Editing a minibinder against a Subtercola SMI1/KNR4 family protein

A phenylalanine presents its aromatic ring from a helix of the target, an SMI1/KNR4 family protein from Subtercola. Other nonpolar side chains lie nearby, along with several acidic ones. The starting minibinder, 65 residues long, meets this largely helical surface mainly with three strands.

The target sequence, possibly one domain of the full protein, is: MDIVDEAVEVLRMVGVSLEAGLSESELRRIEGTFGFRFGPDHRDLLSRVLPLGKGWVDWRHDSDDEIRMRLDRHKDWVLSYVVENDVWGRTWGERPTSLFEAADIAMRHINTWPTLIPLYAHRYMPAEPTEPGAPVLSVHGLDTIFYGTNLAKYFLTEFRLMDWEPPADYGEDRKPPWSQLEFWFGEPDFW

The starting binder is: MIRIKLYKDKEGYLLGLTFYDKNGNRKIVFVRMKSNFKPDTDFEELEKAIEELKKMAEEKLKELQ

Computed backbone of the complex, before any changes:
């Protein structure tokens, strides 16, 4: 069974509100407007169904400003730690005394991190470049954790049809692009 | 798009205004609120800070063009 076939089946089984999937022209408008490309599984999901309700992104009806806020939310959360708690990345050099300059440096670094696209709640999938079978990440403040080995297993876990387990069976041929996501996972003491 | 957020650090309250430059890069300008600022009641001070932030953002946009 295809990962996206299974993912759609899970959403139908648990009764998530679904509209018809986004057309190719709708997908291209979103990608052009916001300057990213969905990863292949995420894009395929949205082409088949559009999940709606609390926690979902309404890519069809939300305004561009609402979507931009959702795209920025996880980065805005990091930035609030920089502003409120003097959080500073270990690789960012010396923190300037000017808050404008500090925030500017922080945003420049954060904006170079691989792009994450909101899927549901605080869960994200990487944008292109990524391969089919990409994991789902949970990004919550300064914490990024692995939340599903692929889209289908994520939905099974999120909607409590399967217990979450670490990705112990993640084979080398199906490895997520961890190196491309290094910035989001960070290391102990990075902050 | 302009976004306004109240921040609280160890010294008190800051009001921040996020804006985008012509290249789509996010920028944020800040003003420090008075030391006895009360966010639930000091609406006049909040409005003054917002107007100051808008002016700062306009000045930054001119510098970045």
């Amino acid at each position: 069974m295809d990962i996206v076939d299974e993912a759609v089946e899970v959403l139908r089984m648990v009764g998530v509100s679904l509209e018809a999937g986004l057309s190719e022209s709708e997908l291209r408008r979103i990608e052009g407007t916001f300057g990213f490309r969905f990863g292949p599984d995420h894009r395929d999901l949205l082409s088949r169904v559009l999940p709606l309700g609390k926690g979902w992104v309404d890519w069809r009806h939300d305004s561009d400003d609402e979507i931009r806020m959702r795209l920025d939310r996880h980065k805005d959360w990091v930035l609030s730690y920089v502003v409120e708690n003097d959080v500073w990345g270990r690789t960012w050099g010396e923190r300037p005394t000017s808050l404008f300059e500090a925030a500017d440096i922080a945003m420049r670094h954060i904006n170079t991190w691989p792009t994450l696209i909101p899927l549901y709640a605080h869960r994200y999938m990487p944008a292109e470049p990524t391969e089919p079978g990409a994991p789902v990440l949970s990004v919550h403040g300064l914490d990024t954790i692995f939340y599903g080995t692929n889209l289908a297993k994520y939905f099974l876990t999120e909607f409590r049809l399967m217990d979450w387990e670490p990705p112990a069976d993640y084979g080398e041929d199906r490895k997520p692009p961890w190196s491309q996501l290094e910035f989001w996972f960070g290391e102990p003491d990075f902050w | 798009m302009i976004r306004i957020k109240l921040y609280k650090d160890k010294e008190g309250y800051l009001l921040g205004l996020t804006f985008y430059d012509k290249n789509g890069n996010r920028k944020i300008v800040f003003v420090r609120m008075k030391s006895n600022f009360k966010p639930d009641t000091d609406f006049e001070e909040l409005e003054k800070a917002i107007e100051e932030l808008k002016k700062m953002a306009e000045e930054k946009l001119k510098e970045l063009q």

All structures and binding effects here are inferred by computation, not observed. Each mutant carries one edit to the parent sequence, meaning the best design so far, and is judged against it. An edit is dropped unless it is said to be kept.

1. Suppose Y7S is present in the binder's first strand. Is this predicted to be a poorer binder? Yes, a far poorer one. The tyrosine rests against target residues S80, V83 and E84, whereas the serine mutant has no reliable bound pose. Serine retains a hydroxyl but lacks the ring, which suggests that broad surface coverage matters here.

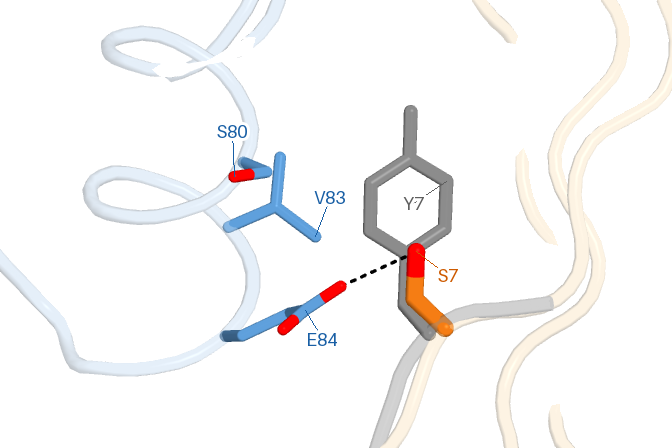
Y7S beside target S80, V83 and E84, with the old side chain gray, the new one orange and the target's residues blue. Only one of the repeated predictions is pictured each time, with dashes for its possible hydrogen bonds; only those that persist from model to model count as bonds in the text.

2. Is the F30K mutant a stronger binder in the model? No, it is much weaker. Binder F30, on the third strand, lies against the target's V83, L99 and A103, and with lysine the model cannot settle on a placement. Putting a charge among these nonpolar side chains is probably costly.

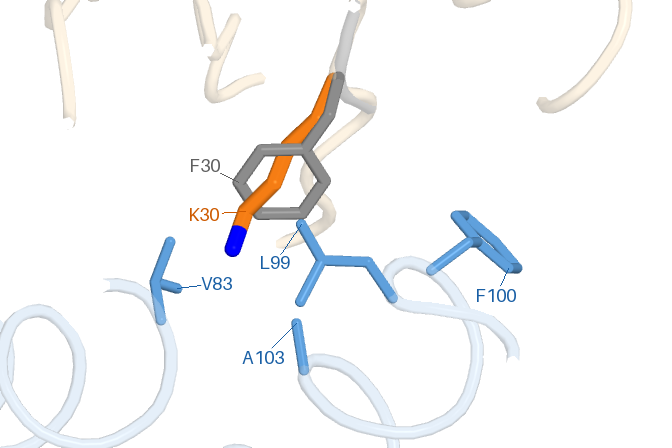
F30K laid onto the parent's pose, near target V83, L99, F100 and A103.

3. Does F30A leave predicted binding intact? No, it impairs binding. Alanine only grazes target L99 and F100, giving up the ring's hold on V83 and A103. Elsewhere, binder K60 leaves target F100 and replaces binder K27 as the partner of target D104, while binder R26 and I28 gain contacts with target N111 and A103, respectively. These adjustments apparently cannot make up for an underfilled patch.

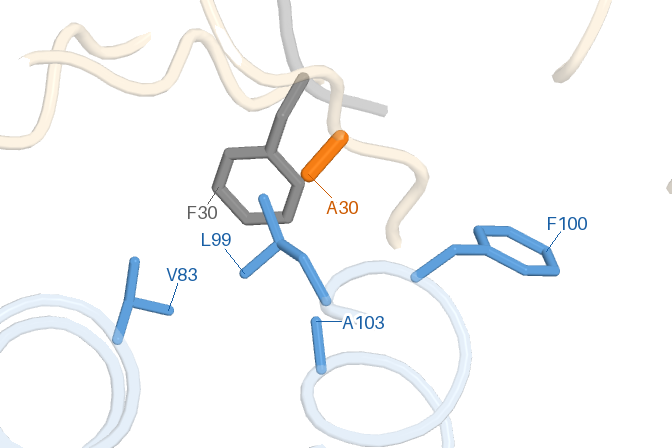
F30A with target V83, L99, F100 and A103.

4. If F30H is made, would you expect a stronger or weaker binder? Much weaker, the prediction says. No dependable pose emerges to replace the phenylalanine's nonpolar packing. Histidine is also a flat ring, but its nitrogens favor hydrogen-bond partners, so the likely trouble is polarity.

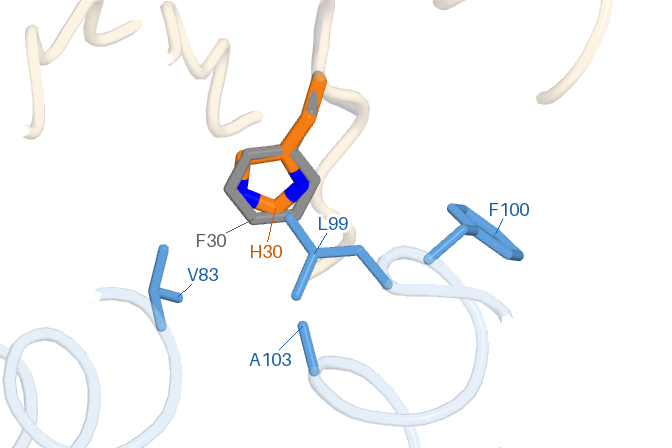
F30H superimposed on the parent's pose, with target V83, L99, F100 and A103.

5. Would the mutant with K27H, on the third strand, be expected to bind less well than the parent sequence? No, better binding is predicted. The lysine's salt bridge to target D104 gives way to a faint touch of histidine on M107. Meanwhile binder N25 settles against target N111, the backbone of binder R26 hydrogen-bonds to that same asparagine, and binder I28 reaches target A103. The benefit may come from how the whole strand sits. K27H is kept in the parent sequence.

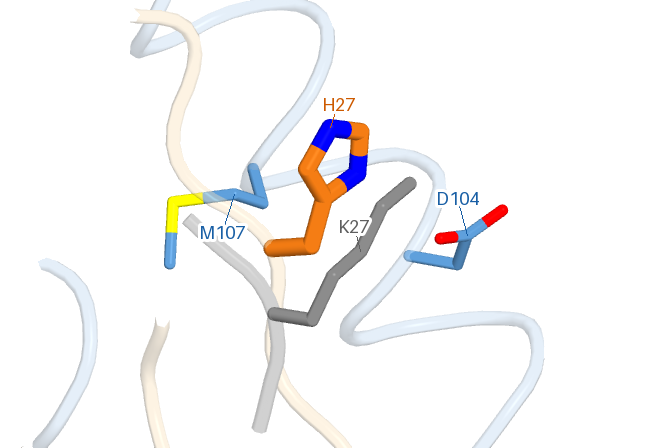
K27H with target D104 and M107.

6. Suppose D40E is present in a binder loop. Does the modelled binder become poorer? No, it is about as good as before. Neither acid touches the target consistently, and the edit preserves the charge. Binder I28 loses its contact with target A103, at no evident cost.

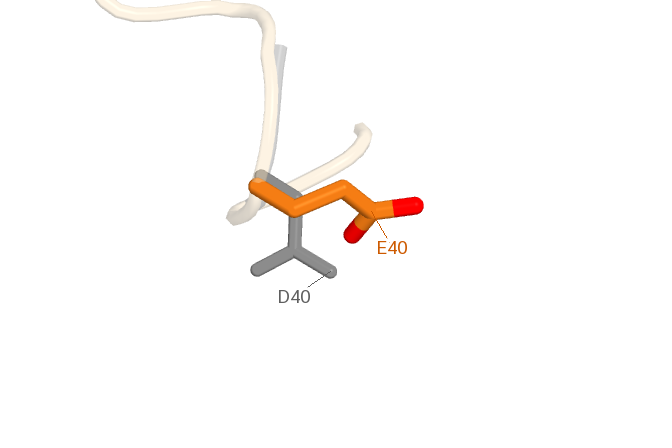
D40E, with no target residue close enough to be drawn.

7. Is the N25Q mutant predicted to be a stronger binder? No, it is a weaker one. At this third-strand position, glutamine leans on target N111 just as asparagine does. The side chain is a little longer and more flexible, but the contacts do not explain the decline.

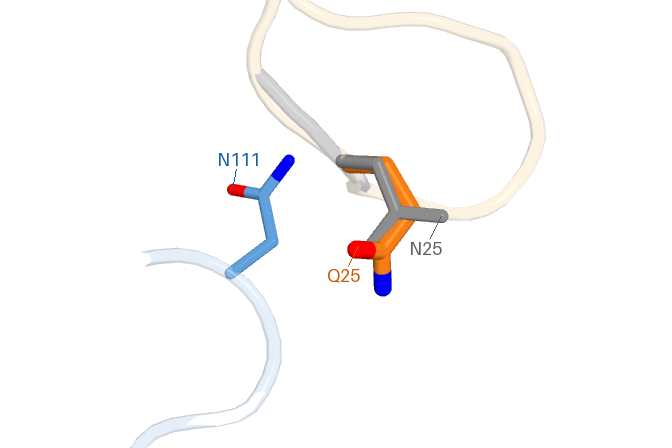
N25Q beside target N111.

8. Does K60H, in the binder's helix, leave computed binding intact? No, it impairs it severely. In the current parent sequence, K60 forms a salt bridge with target D104. Histidine lies against target F100 instead, and binder M1 loses touch with target D65. Shorter and mostly uncharged, histidine is probably a poor stand-in for lysine opposite this acid.

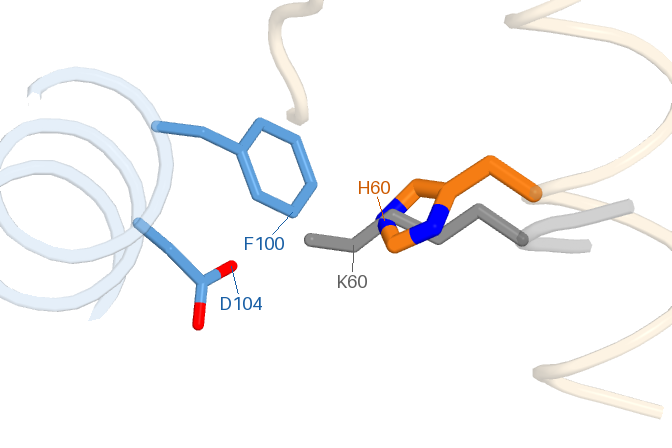
K60H with target F100 and D104.

9. If Y20R is made on the second strand, would you call the predicted binder stronger or weaker? Stronger. Tyrosine rests on target R68 and hydrogen-bonds to D72. Arginine turns the D72 link into a salt bridge, though it also brings its positive charge near R68. The attraction plausibly outweighs the repulsion in this setting. Y20R is kept.

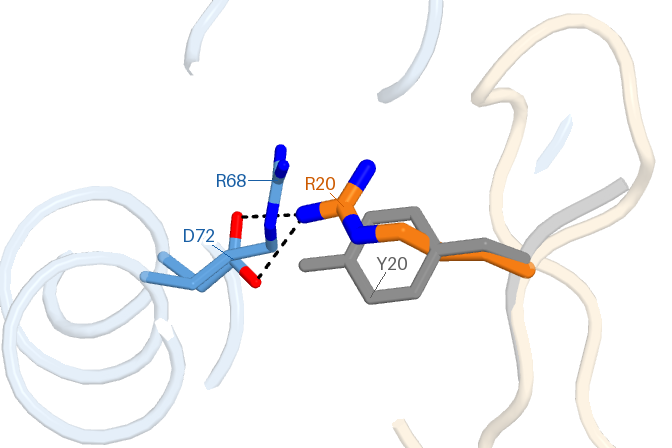
Y20R with target R68 and D72.

10. Would the R20V mutant be predicted to bind less well than this new parent sequence? Yes, far weaker binding is expected. Valine removes the charge conflict with target R68, but it also gives up D72 and makes no lasting contact of its own. Binder F30 also slips off target F100, which it touches in this parent. A short nonpolar side chain seems unable to serve this polar spot.

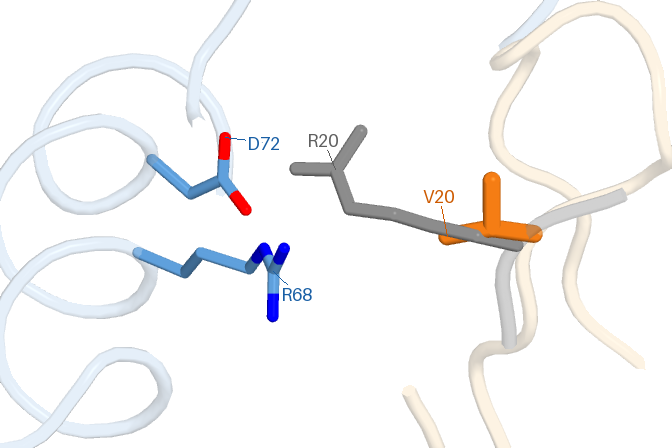
R20V with target R68 and D72.

11. Suppose K8P is present in the first strand. Is a poorer binder expected? Yes, a much poorer one. Binder K8 hydrogen-bonds to target E84 through its backbone, while proline merely rests against E84. Binder D9 loses its own E84 contact, and binder R3 loses its packing on target M69 and its salt bridge to D72. Proline has no backbone NH and fits strands badly, which could account for both the local and the distant losses.

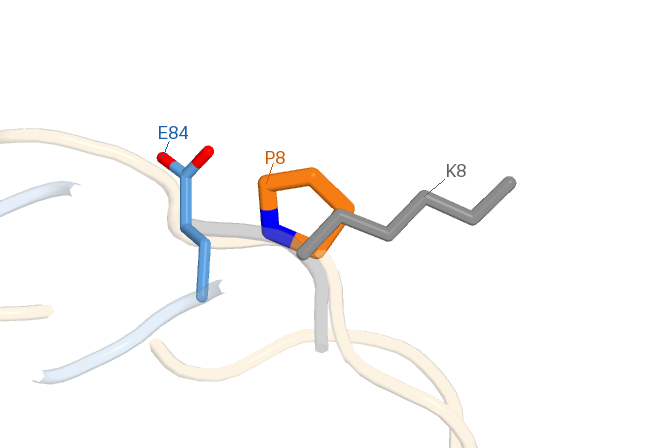
K8P beside target E84.

12. Is the F30L mutant a stronger binder by prediction? Yes, stronger. Phenylalanine here contacts target V83, F100 and A103. Leucine retains only F100, but binder I28 now packs against target L79. Leucine is nonpolar, unlike lysine or histidine, and larger than alanine, so it may fill the patch adequately while letting its neighbor settle in. F30L is kept.

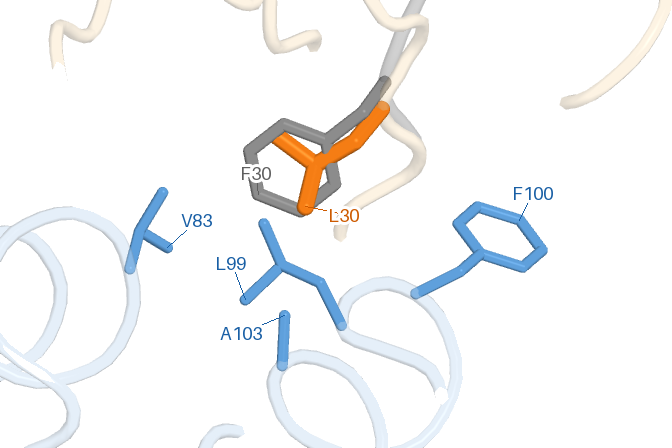
F30L with target V83, L99, F100 and A103.

13. Does K5M, on the first strand, leave modelled binding intact? Yes, essentially untouched. The lysine hydrogen-bonds to target S80, and methionine finds no regular partner. That bond appears to be worth little, as is common when water can take over the role.

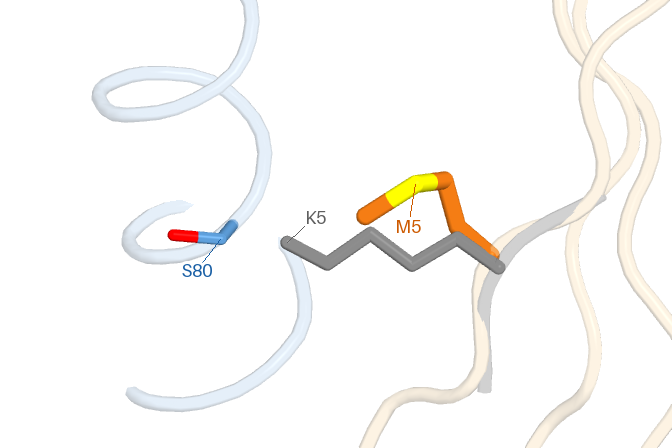
K5M beside target S80.

14. If R3K is made on the same strand, would you expect a stronger or weaker binder? Neither; the prediction is comparable to before. Arginine lies along target M69 and D72 and forms salt bridges with D72 and D76. Lysine holds only the bridge to D76. A positive charge reaching this acidic stretch may be enough.

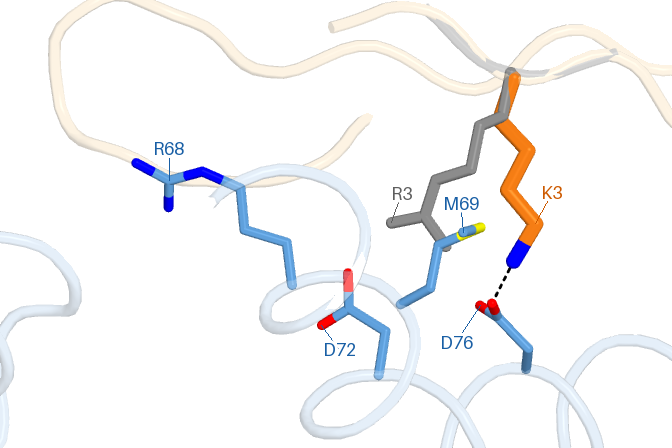
R3K with target R68, M69, D72 and D76.

15. Would the mutant with R26I, on the third strand, be expected to bind less well than the parent sequence? Yes, weaker binding is predicted. Isoleucine preserves the arginine's packing on target D72 and M107 and the backbone hydrogen bond to N111, but cannot form its salt bridges to D72 and D76. Binder R20 and L30 gain contacts with target R68 and V83, respectively, yet the missing charge appears to count for more.

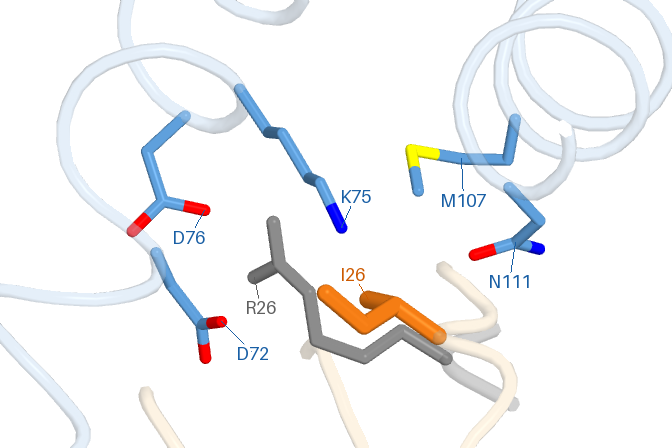
R26I with target D72, K75, D76, M107 and N111.

16. Suppose R26T is present. Does the binder become poorer in the model? Yes, far poorer. Of the arginine's contacts, threonine retains only the packing on target M107, and binder I28 loses its own touch on that methionine. The drop is larger than with isoleucine, suggesting that bulk and the backbone bond to target N111 contribute alongside charge.

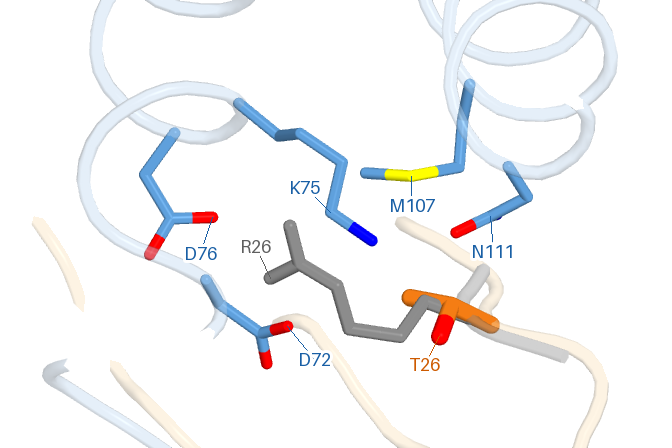
R26T with target D72, K75, D76, M107 and N111.

17. Is the R20Y mutant expected to be a stronger binder? No, it is predicted to bind about as well. The restored tyrosine again rests on target R68 and hydrogen-bonds to D72, replacing both the salt bridge and the charge conflict. Arginine's earlier advantage does not show now that the binder carries L30, so it may be modest or depend on context.

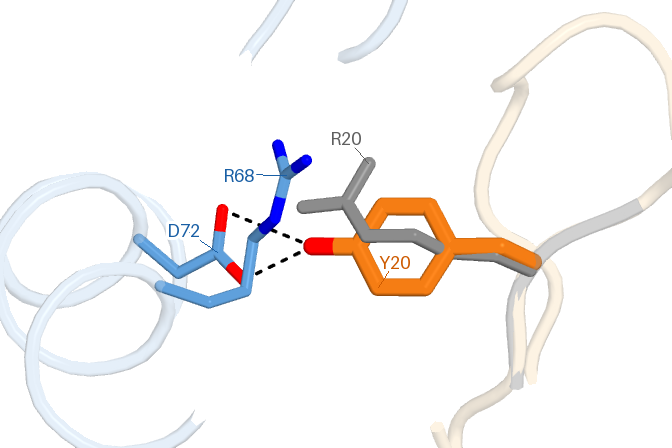
R20Y with target R68 and D72.

18. Does R20K leave predicted binding intact? No, it impairs binding. Lysine keeps a positive charge near target R68 but fails to bridge to D72, although binder L30 gains contact with target V83. Taken with the other residues tried at position 20, this suggests that engaging D72 matters more than simply being positive.

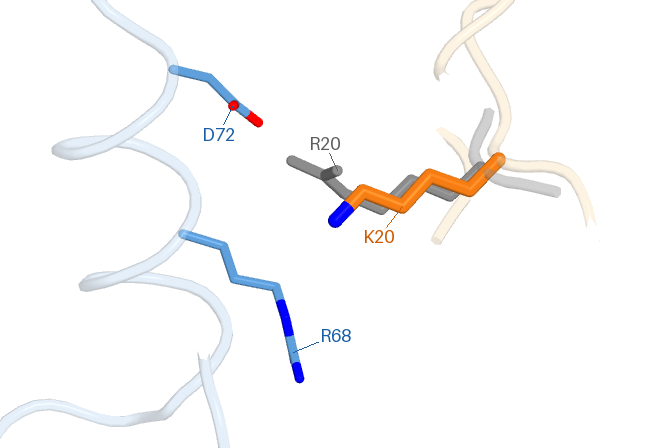
R20K with target R68 and D72.

The best design overall carries Y20R, K27H and F30L. It is predicted to bind far better than the starting binder, with a confidently modelled interface.

Its sequence is: MIRIKLYKDKEGYLLGLTFRDKNGNRHIVLVRMKSNFKPDTDFEELEKAIEELKKMAEEKLKELQ

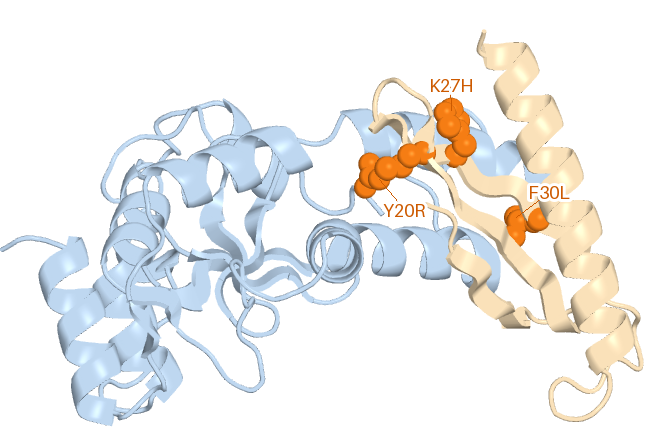
The final complex, with the target pale blue, the binder pale orange and the side chains that differ from the start as orange spheres.

What, then, does this target want from a binder? On its nonpolar patch, the predictions favor a medium-sized hydrophobic residue at binder position 30, with leucine against target F100 and binder I28 beside it covering L79, A103 and M107. They disfavor a charged, polar or tiny side chain at 30. Near target V83 and E84, they favor tyrosine over a small residue at binder position 7, and a backbone free to hydrogen-bond at position 8, which argues against proline.

Facing the target's acids, the predictions favor long side chains that actually reach their partners: binder R26 to D72 and D76, binder K60 to D104, and arginine or tyrosine at binder position 20 to D72. Valine or lysine at 20, isoleucine or threonine at 26, and histidine at 60 all fare worse. Along the third strand, they prefer histidine to lysine at 27 and asparagine to glutamine at 25. Binder positions 3, 5 and 40 tolerate the edits tried, with arginine or lysine serving equally at 3.